Substitutions in a nanobody against a bacterial GNAT family acetyltransferase

The target is a bacterial GNAT family acetyltransferase: MNARPLTKDQYDSAVSLWTTTGLTRPWNDPMDELLRAMNGPTSTVLGYSLDGDLIATAMVGHDGHRGWVYYLAVAPDRQESGLGRLMMEACEQWLIERGAVKVQLMIRSDNSPVIGFYDQLGYELSDVQVRAKWLKAGDHAHTGSAAL

The starting binder is a nanobody, numbered sequentially along its chain: DVQLVESGGGLVQAGGSLRLSCAASGFTFSDENMYWGRQAPGKGREWVSGISPDGKYSAYASSVKGRFTISRDNAKNTLYLQMNNLKPEDTALYYCAKLQDDEPDYNNLNLKLYWGQGTQVTVSS

A model of the two together, with the target as the first chain:
Amino acid sequence: MNARPLTKDQYDSAVSLWTTTGLTRPWNDPMDELLRAMNGPTSTVLGYSLDGDLIATAMVGHDGHRGWVYYLAVAPDRQESGLGRLMMEACEQWLIERGAVKVQLMIRSDNSPVIGFYDQLGYELSDVQVRAKWLKAGDHAHTGSAAL
Amino acid sequence: DVQLVESGGGLVQAGGSLRLSCAASGFTFSDENMYWGRQAPGKGREWVSGISPDGKYSAYASSVKGRFTISRDNAKNTLYLQMNNLKPEDTALYYCAKLQDDEPDYNNLNLKLYWGQGTQVTVSS
Repeated sequence: MNARPLTKDQYDSAVSLWTTTGLTRPWNDPMDELLRAMNGPTSTVLGYSLDGDLIATAMVGHDGHRGWVYYLAVAPDRQESGLGRLMMEACEQWLIERGAVKVQLMIRSDNSPVIGFYDQLGYELSDVQVRAKWLKAGDHAHTGSAAL
Repeated sequence: DVQLVESGGGLVQAGGSLRLSCAASGFTFSDENMYWGRQAPGKGREWVSGISPDGKYSAYASSVKGRFTISRDNAKNTLYLQMNNLKPEDTALYYCAKLQDDEPDYNNLNLKLYWGQGTQVTVSS
């Protein structure tokens, strides 16, 4: 069996995997994000299990225009190149079945190994800037958002 | 300055137990994922365990699962690793660690960590 949407008994394991692979930060509530992705009409979190253990995830969704992937994670002691590819292929198939024609993701510009991974999967650089704004004040906000 | 200072290592016979501690300073400990890693002689560093800020979520390398327990005391800014049923293969320099980057690369298959100085654990057969 390949990657499948998480079952509820896997939610804690998925957040544990995101924690151990360094994908969580205090300004994002990972369980809230997981629940929104699983419960939303245009997204899911796919998981891959081996011997009853959840060892890889990918969050995939679309916004009517593009498919997007977040939270690609592979257990640190099982980081073989095959699981990352398996998860991305599952995300692509999930999106294809729902009418998406293009999938996108963001990679930090200094992460050459991950850029190389996606190059091998046929993902091309899109020469654009990503602009962001925090919509909620609080623990994830800094003191100022923009200079006047 | 971020400082991670490990302690509690030593020499122990196979089957024995040790408890490692990591005193943390220079950052808001209660906001951070925390990790243990280790480096055996002649090998690279490997991840051992990780724990979420509130301690609710944790995970272990398959080689230590069921034998090691990660925990934290946010009031004392201290991370712990309880190691039971130690084996000669567990002989290593053990490091406390935290994430290096402020913003995650959500499509990253690498874990970038800031490491402490380490504490030696030697397990005799």

All structures here are modeled, so every effect on binding is a prediction, not a measurement.

The first mutant is P104→W in the binder's CDR3, where proline rests against target L23 and R25. It ranks lower than the start, which remains the current lead. Tryptophan only grazes target R25 and R108, and binder D101 loses its backbone hydrogen bond to R25. The compact, rigid proline probably helps seat this loop.

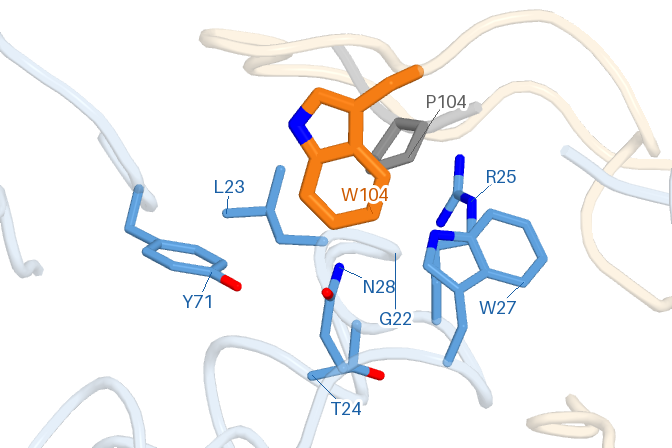
P104→W near target L23, T24 and R25, with the old side chain gray, the new one orange and target residues blue. Here and below, any dashes link polar atoms that lie close in one sampled model; the description keeps to bonds found in a majority of the models.

Y35→L replaces a CDR1 tyrosine that hydrogen-bonds to the backbone of target T19 and lies against T20. Computed binding goes up, and this becomes the current lead. Leucine makes little contact with T20, but binder Y106 and N107 now reach target M106 and V114, respectively, and binder N108 hydrogen-bonds to target T21. Although some other contacts are lost, the smaller side chain may let CDR3 settle more favorably.

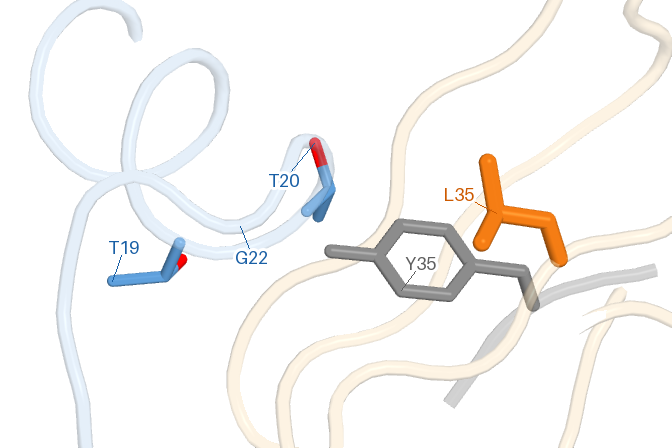
Y35→L beside target T19, T20 and G22.

In CDR2, S52→A removes the hydroxyl from a serine that sits against target T19. The substitution is expected to hurt and is set aside. Alanine only brushes target T19 and T20, suggesting a looser fit in this particular background.

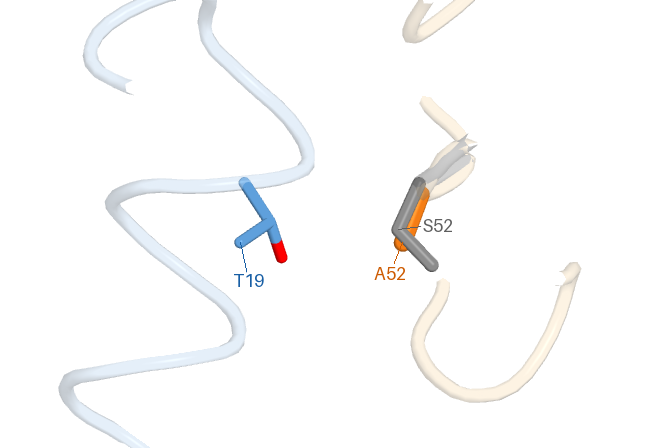
S52→A beside target T19.

G50→E puts glutamate in place of a CDR2 glycine that lightly touches target T20. The mutant ranks far lower than the current lead, and its complex cannot be modeled reliably. There may be no room for a long, charged side chain here, though no dependable contacts exist to confirm that.

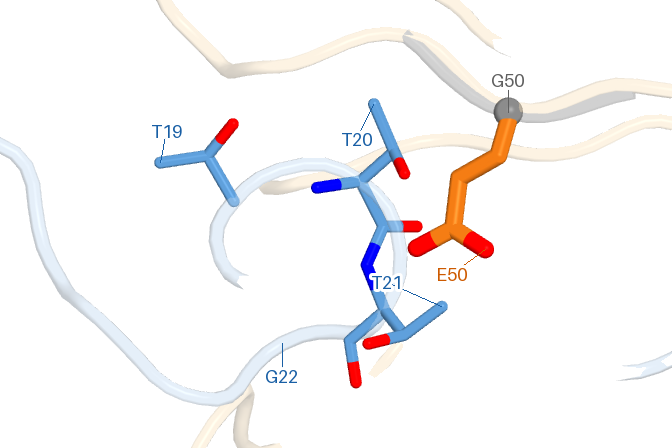
G50→E overlaid on the earlier design's pose, with target T19, T20, T21 and G22.

Y57→L + D105→L alters two loops. The CDR2 tyrosine covers target D12, V15 and S16, while the CDR3 aspartate lies against target R108 and hydrogen-bonds to N111. Computed binding drops sharply. Binder L57 merely skims target S16, T19 and T20, and binder L105 does the same at target L23 and Y71. Losing either the broad aromatic surface or the polar anchor could be responsible.

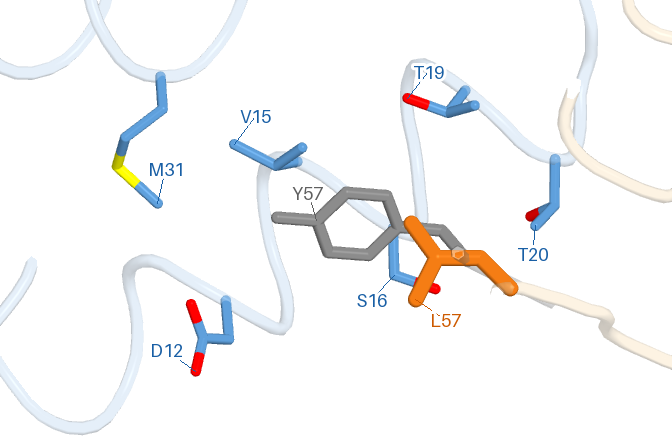
Y57→L with target D12, V15, S16, T19 and T20.

N33→P changes a CDR1 asparagine that, in the current lead, contacts target T20 and hydrogen-bonds to its backbone. This mutant ranks higher and is carried forward, with Y35→L still in place. Proline gives up the hydrogen bond but stays against T20. Meanwhile binder L109 gains contact with target L72, and binder L111 with target T21 and P76. Proline restricts the backbone, which may favor an arrangement with better hydrophobic packing by CDR3.

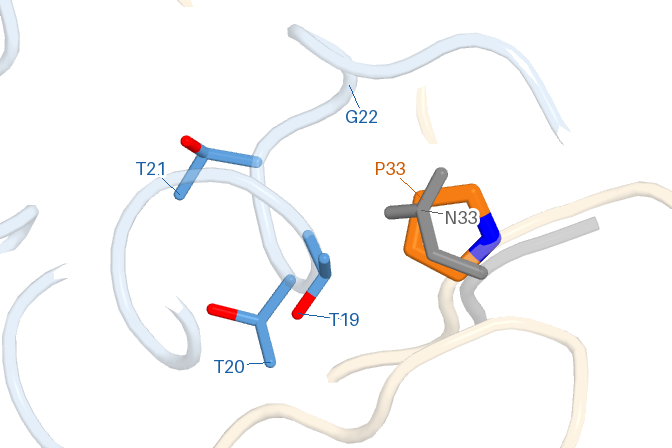
N33→P beside target T19, T20, T21 and G22.

E32→Q + S52→A combines a change at a CDR1 glutamate that has no persistent target contact with one at the serine against target T19. The pair is expected to help, and both substitutions join the current lead. Binder Q32 also lacks a lasting partner, while A52 now sits firmly against T19. The contacts do not explain the gain. Since S52→A alone ranks lower in the earlier background, the removed charge, the presence of binder P33, or both may matter.

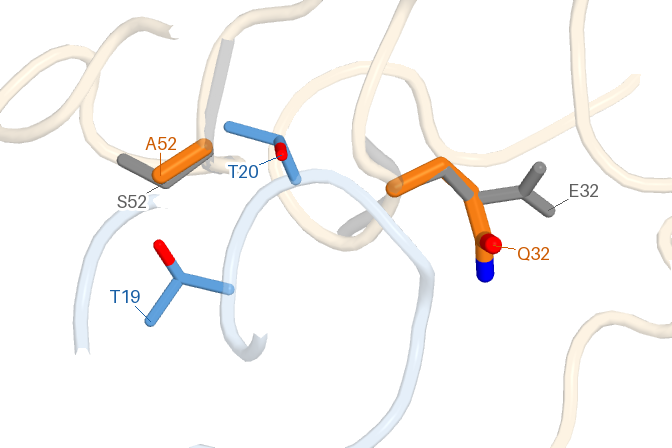
E32→Q + S52→A with target T19 and T20.

Y106→W + N107→R changes neighbors in CDR3. The tyrosine contacts target M106, I107, R108 and L148, and the asparagine meets target L72 and V114. The result ranks far below the current lead. Binder W106 shifts to target Y70 and Y71, with backbone hydrogen bonds to Y71 and L72. Binder R107 touches target L72 and Y118 and bonds to the M106 backbone. However, binder P104 loses target T24, and binder D105 loses its backbone bond to target G22. The larger pair seems to gain contacts by displacing the preceding stretch of loop.

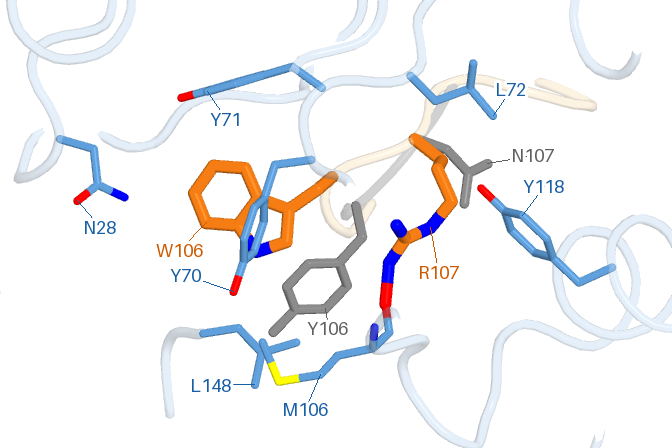
Y106→W + N107→R among target Y70, Y71, L72, M106 and Y118.

Next comes D101→M + L109→F, also in CDR3. The aspartate forms a salt bridge with target R108 while lying near the like-charged D110, and the leucine nestles among target L72, V74 and F117. Computed binding falls steeply. Methionine still touches R108 but cannot pair with its charge. Phenylalanine keeps L72 and F117 but trades V74 for target V114 and Y118. The lost salt bridge, the bulkier ring, or both could account for the drop.

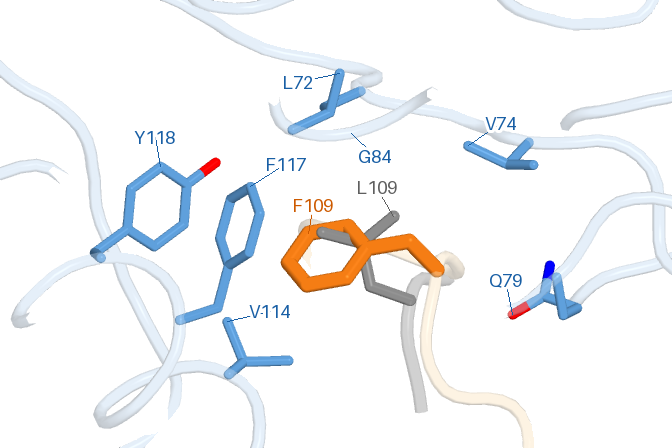
L109→F among target L72, V74, V114, F117 and Y118.

P104→H replaces the binder proline that now lies against target T24 and R25. This is expected to hurt considerably. Histidine contacts target L23 and R25 and hydrogen-bonds to the L23 backbone, but binder D105 loses its bond to target G22 and binder Y106 leaves target I107. As with tryptophan, the neighbors suffer, which suggests that proline supports the loop's shape.

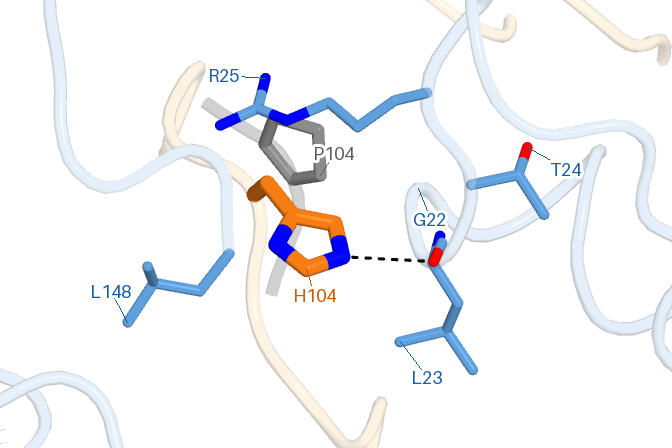
P104→H near target G22, L23, T24 and R25.

P53→M + N108→Y changes a CDR2 proline that just reaches target T19 and an extensively connected CDR3 asparagine. Binder N108 fits against target T21, L23, A73 and V74, hydrogen-bonding to T21 and the V74 backbone through its side chain and to target L72 and Q79 through its backbone. The mutant ranks much lower. Methionine reaches target R25 and P26. Tyrosine retains much of the packing, but of those hydrogen bonds only the one to L72 survives. That loss is a plausible cause, though the two substitutions are not tested separately.

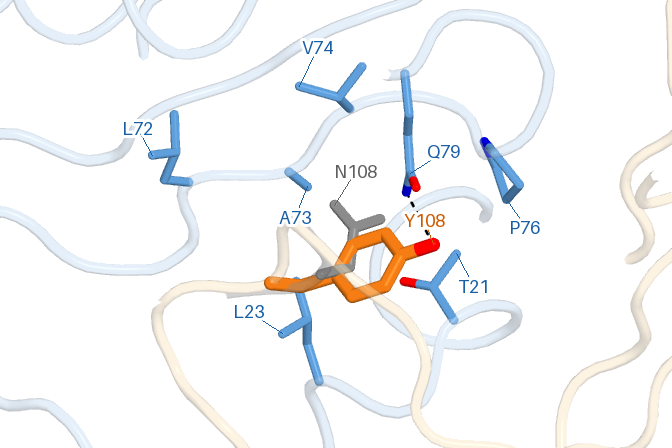
N108→Y among target T21, L23, L72, A73, V74 and Q79.

In L99→F + N107→P, the original CDR3 leucine has glancing contact with target T21 and G22, and the asparagine rests on target L72 and V114. Computed binding goes far down, and no trustworthy bound arrangement emerges. Proline might distort the loop or phenylalanine might crowd it, but both ideas are conjecture.

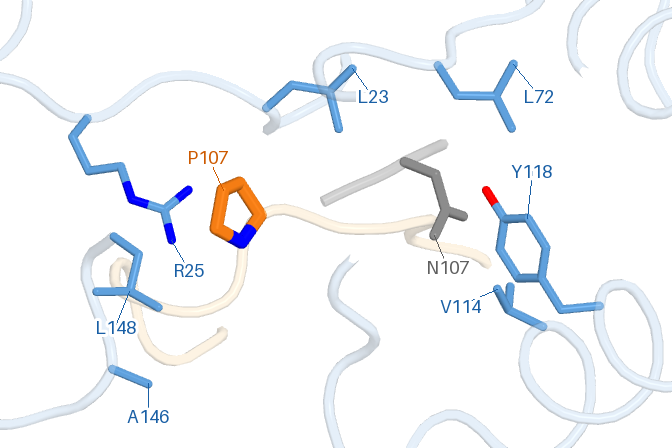
N107→P overlaid on the earlier design's pose, with target L72, V114 and Y118.

N108→S + L109→D replaces the binder asparagine bonded to target T21, L72, V74 and Q79, along with the leucine against target L72, V74 and F117. The pair is expected to hurt badly, and the binder cannot be placed with confidence. Serine may be too short to keep the side-chain bonds, and burying aspartate in a hydrophobic patch is generally costly.

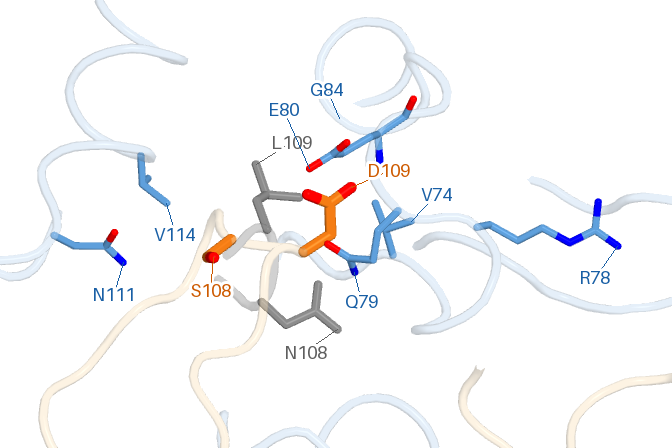
N108→S + L109→D overlaid on the earlier design's pose, with target V74, Q79, N111 and V114.

S58→Q lengthens a CDR2 residue whose backbone hydrogen-bonds to target S16. Computed binding is essentially unchanged, and the current lead keeps serine. Glutamine makes the same bond, probably because a backbone interaction depends little on the side chain.

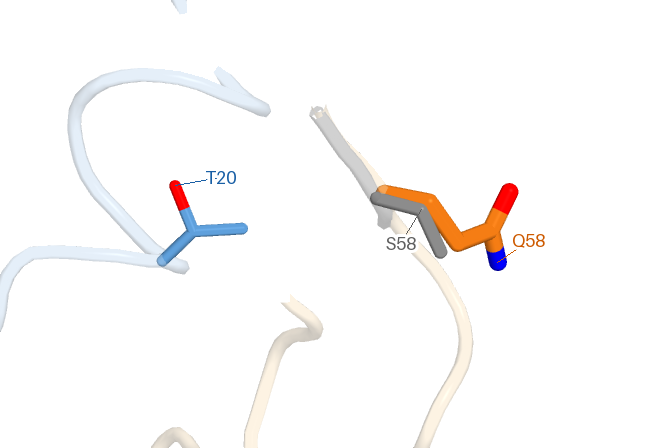
S58→Q with target T20.

P104→E + Y106→V replaces the binder proline against target T24 and R25 and the tyrosine against target M106, I107, R108 and L148. It ranks far lower than the current lead. Glutamate touches R25 without forming a salt bridge. Valine makes backbone bonds to target Y71 and L72 but retains only M106 among the tyrosine's partners. Binder D105 again loses target G22, so altered loop shape and reduced packing may both contribute.

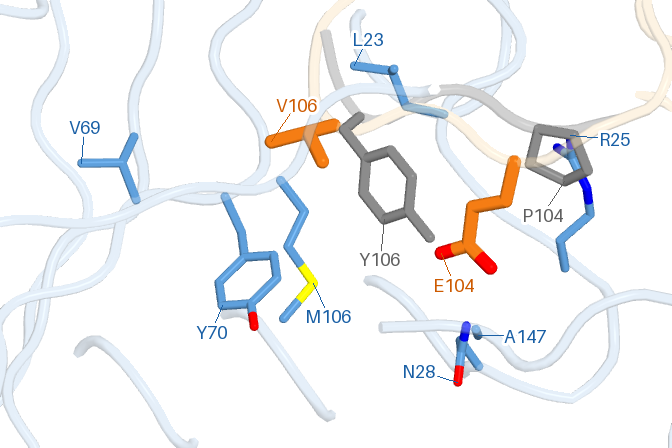
P104→E + Y106→V near target L23, R25, Y70 and M106.

The best design overall carries E32→Q + N33→P + Y35→L + S52→A, ranks far higher than the start, and has a confidently predicted interface: DVQLVESGGGLVQAGGSLRLSCAASGFTFSDQPMLWGRQAPGKGREWVSGIAPDGKYSAYASSVKGRFTISRDNAKNTLYLQMNNLKPEDTALYYCAKLQDDEPDYNNLNLKLYWGQGTQVTVSS

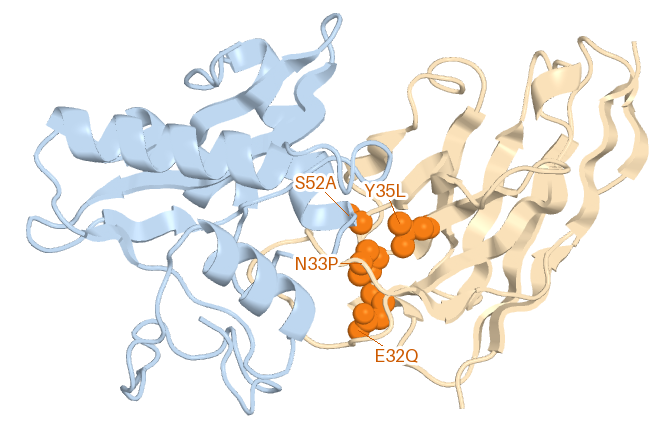
The whole final complex, with the target pale blue, the binder pale orange and the side chains that differ from the start as orange spheres.

For this target, the predictions favor preserving CDR3, which carries most of the interface. They favor a rigid proline at binder position 104 beside target T24 and R25, a compact hydrogen-bonding asparagine at 108 between target T21 and V74, and an aliphatic leucine at 109 against target L72, V74 and F117. Binder D101 and D105 supply acidic partners for target R108 and N111, while binder Y106 and N107 offer an aromatic ring and a modest side chain that fit the site. In CDR2, aromatic Y57 covers target V15 and S16. Except for P104, these preferences rest on modeled contacts and paired substitutions, so individual contributions are uncertain.

The predicted gains come from CDR1 and CDR2, with nonpolar P33, L35 and A52 near target T19 and T20, the alanine favored only in a design that also has Q32 and P33. The predictions argue against glutamate at binder G50, bulky replacements for P104, and combinations that add bulk or charge to the center of CDR3, where new contacts repeatedly come at the expense of existing ones.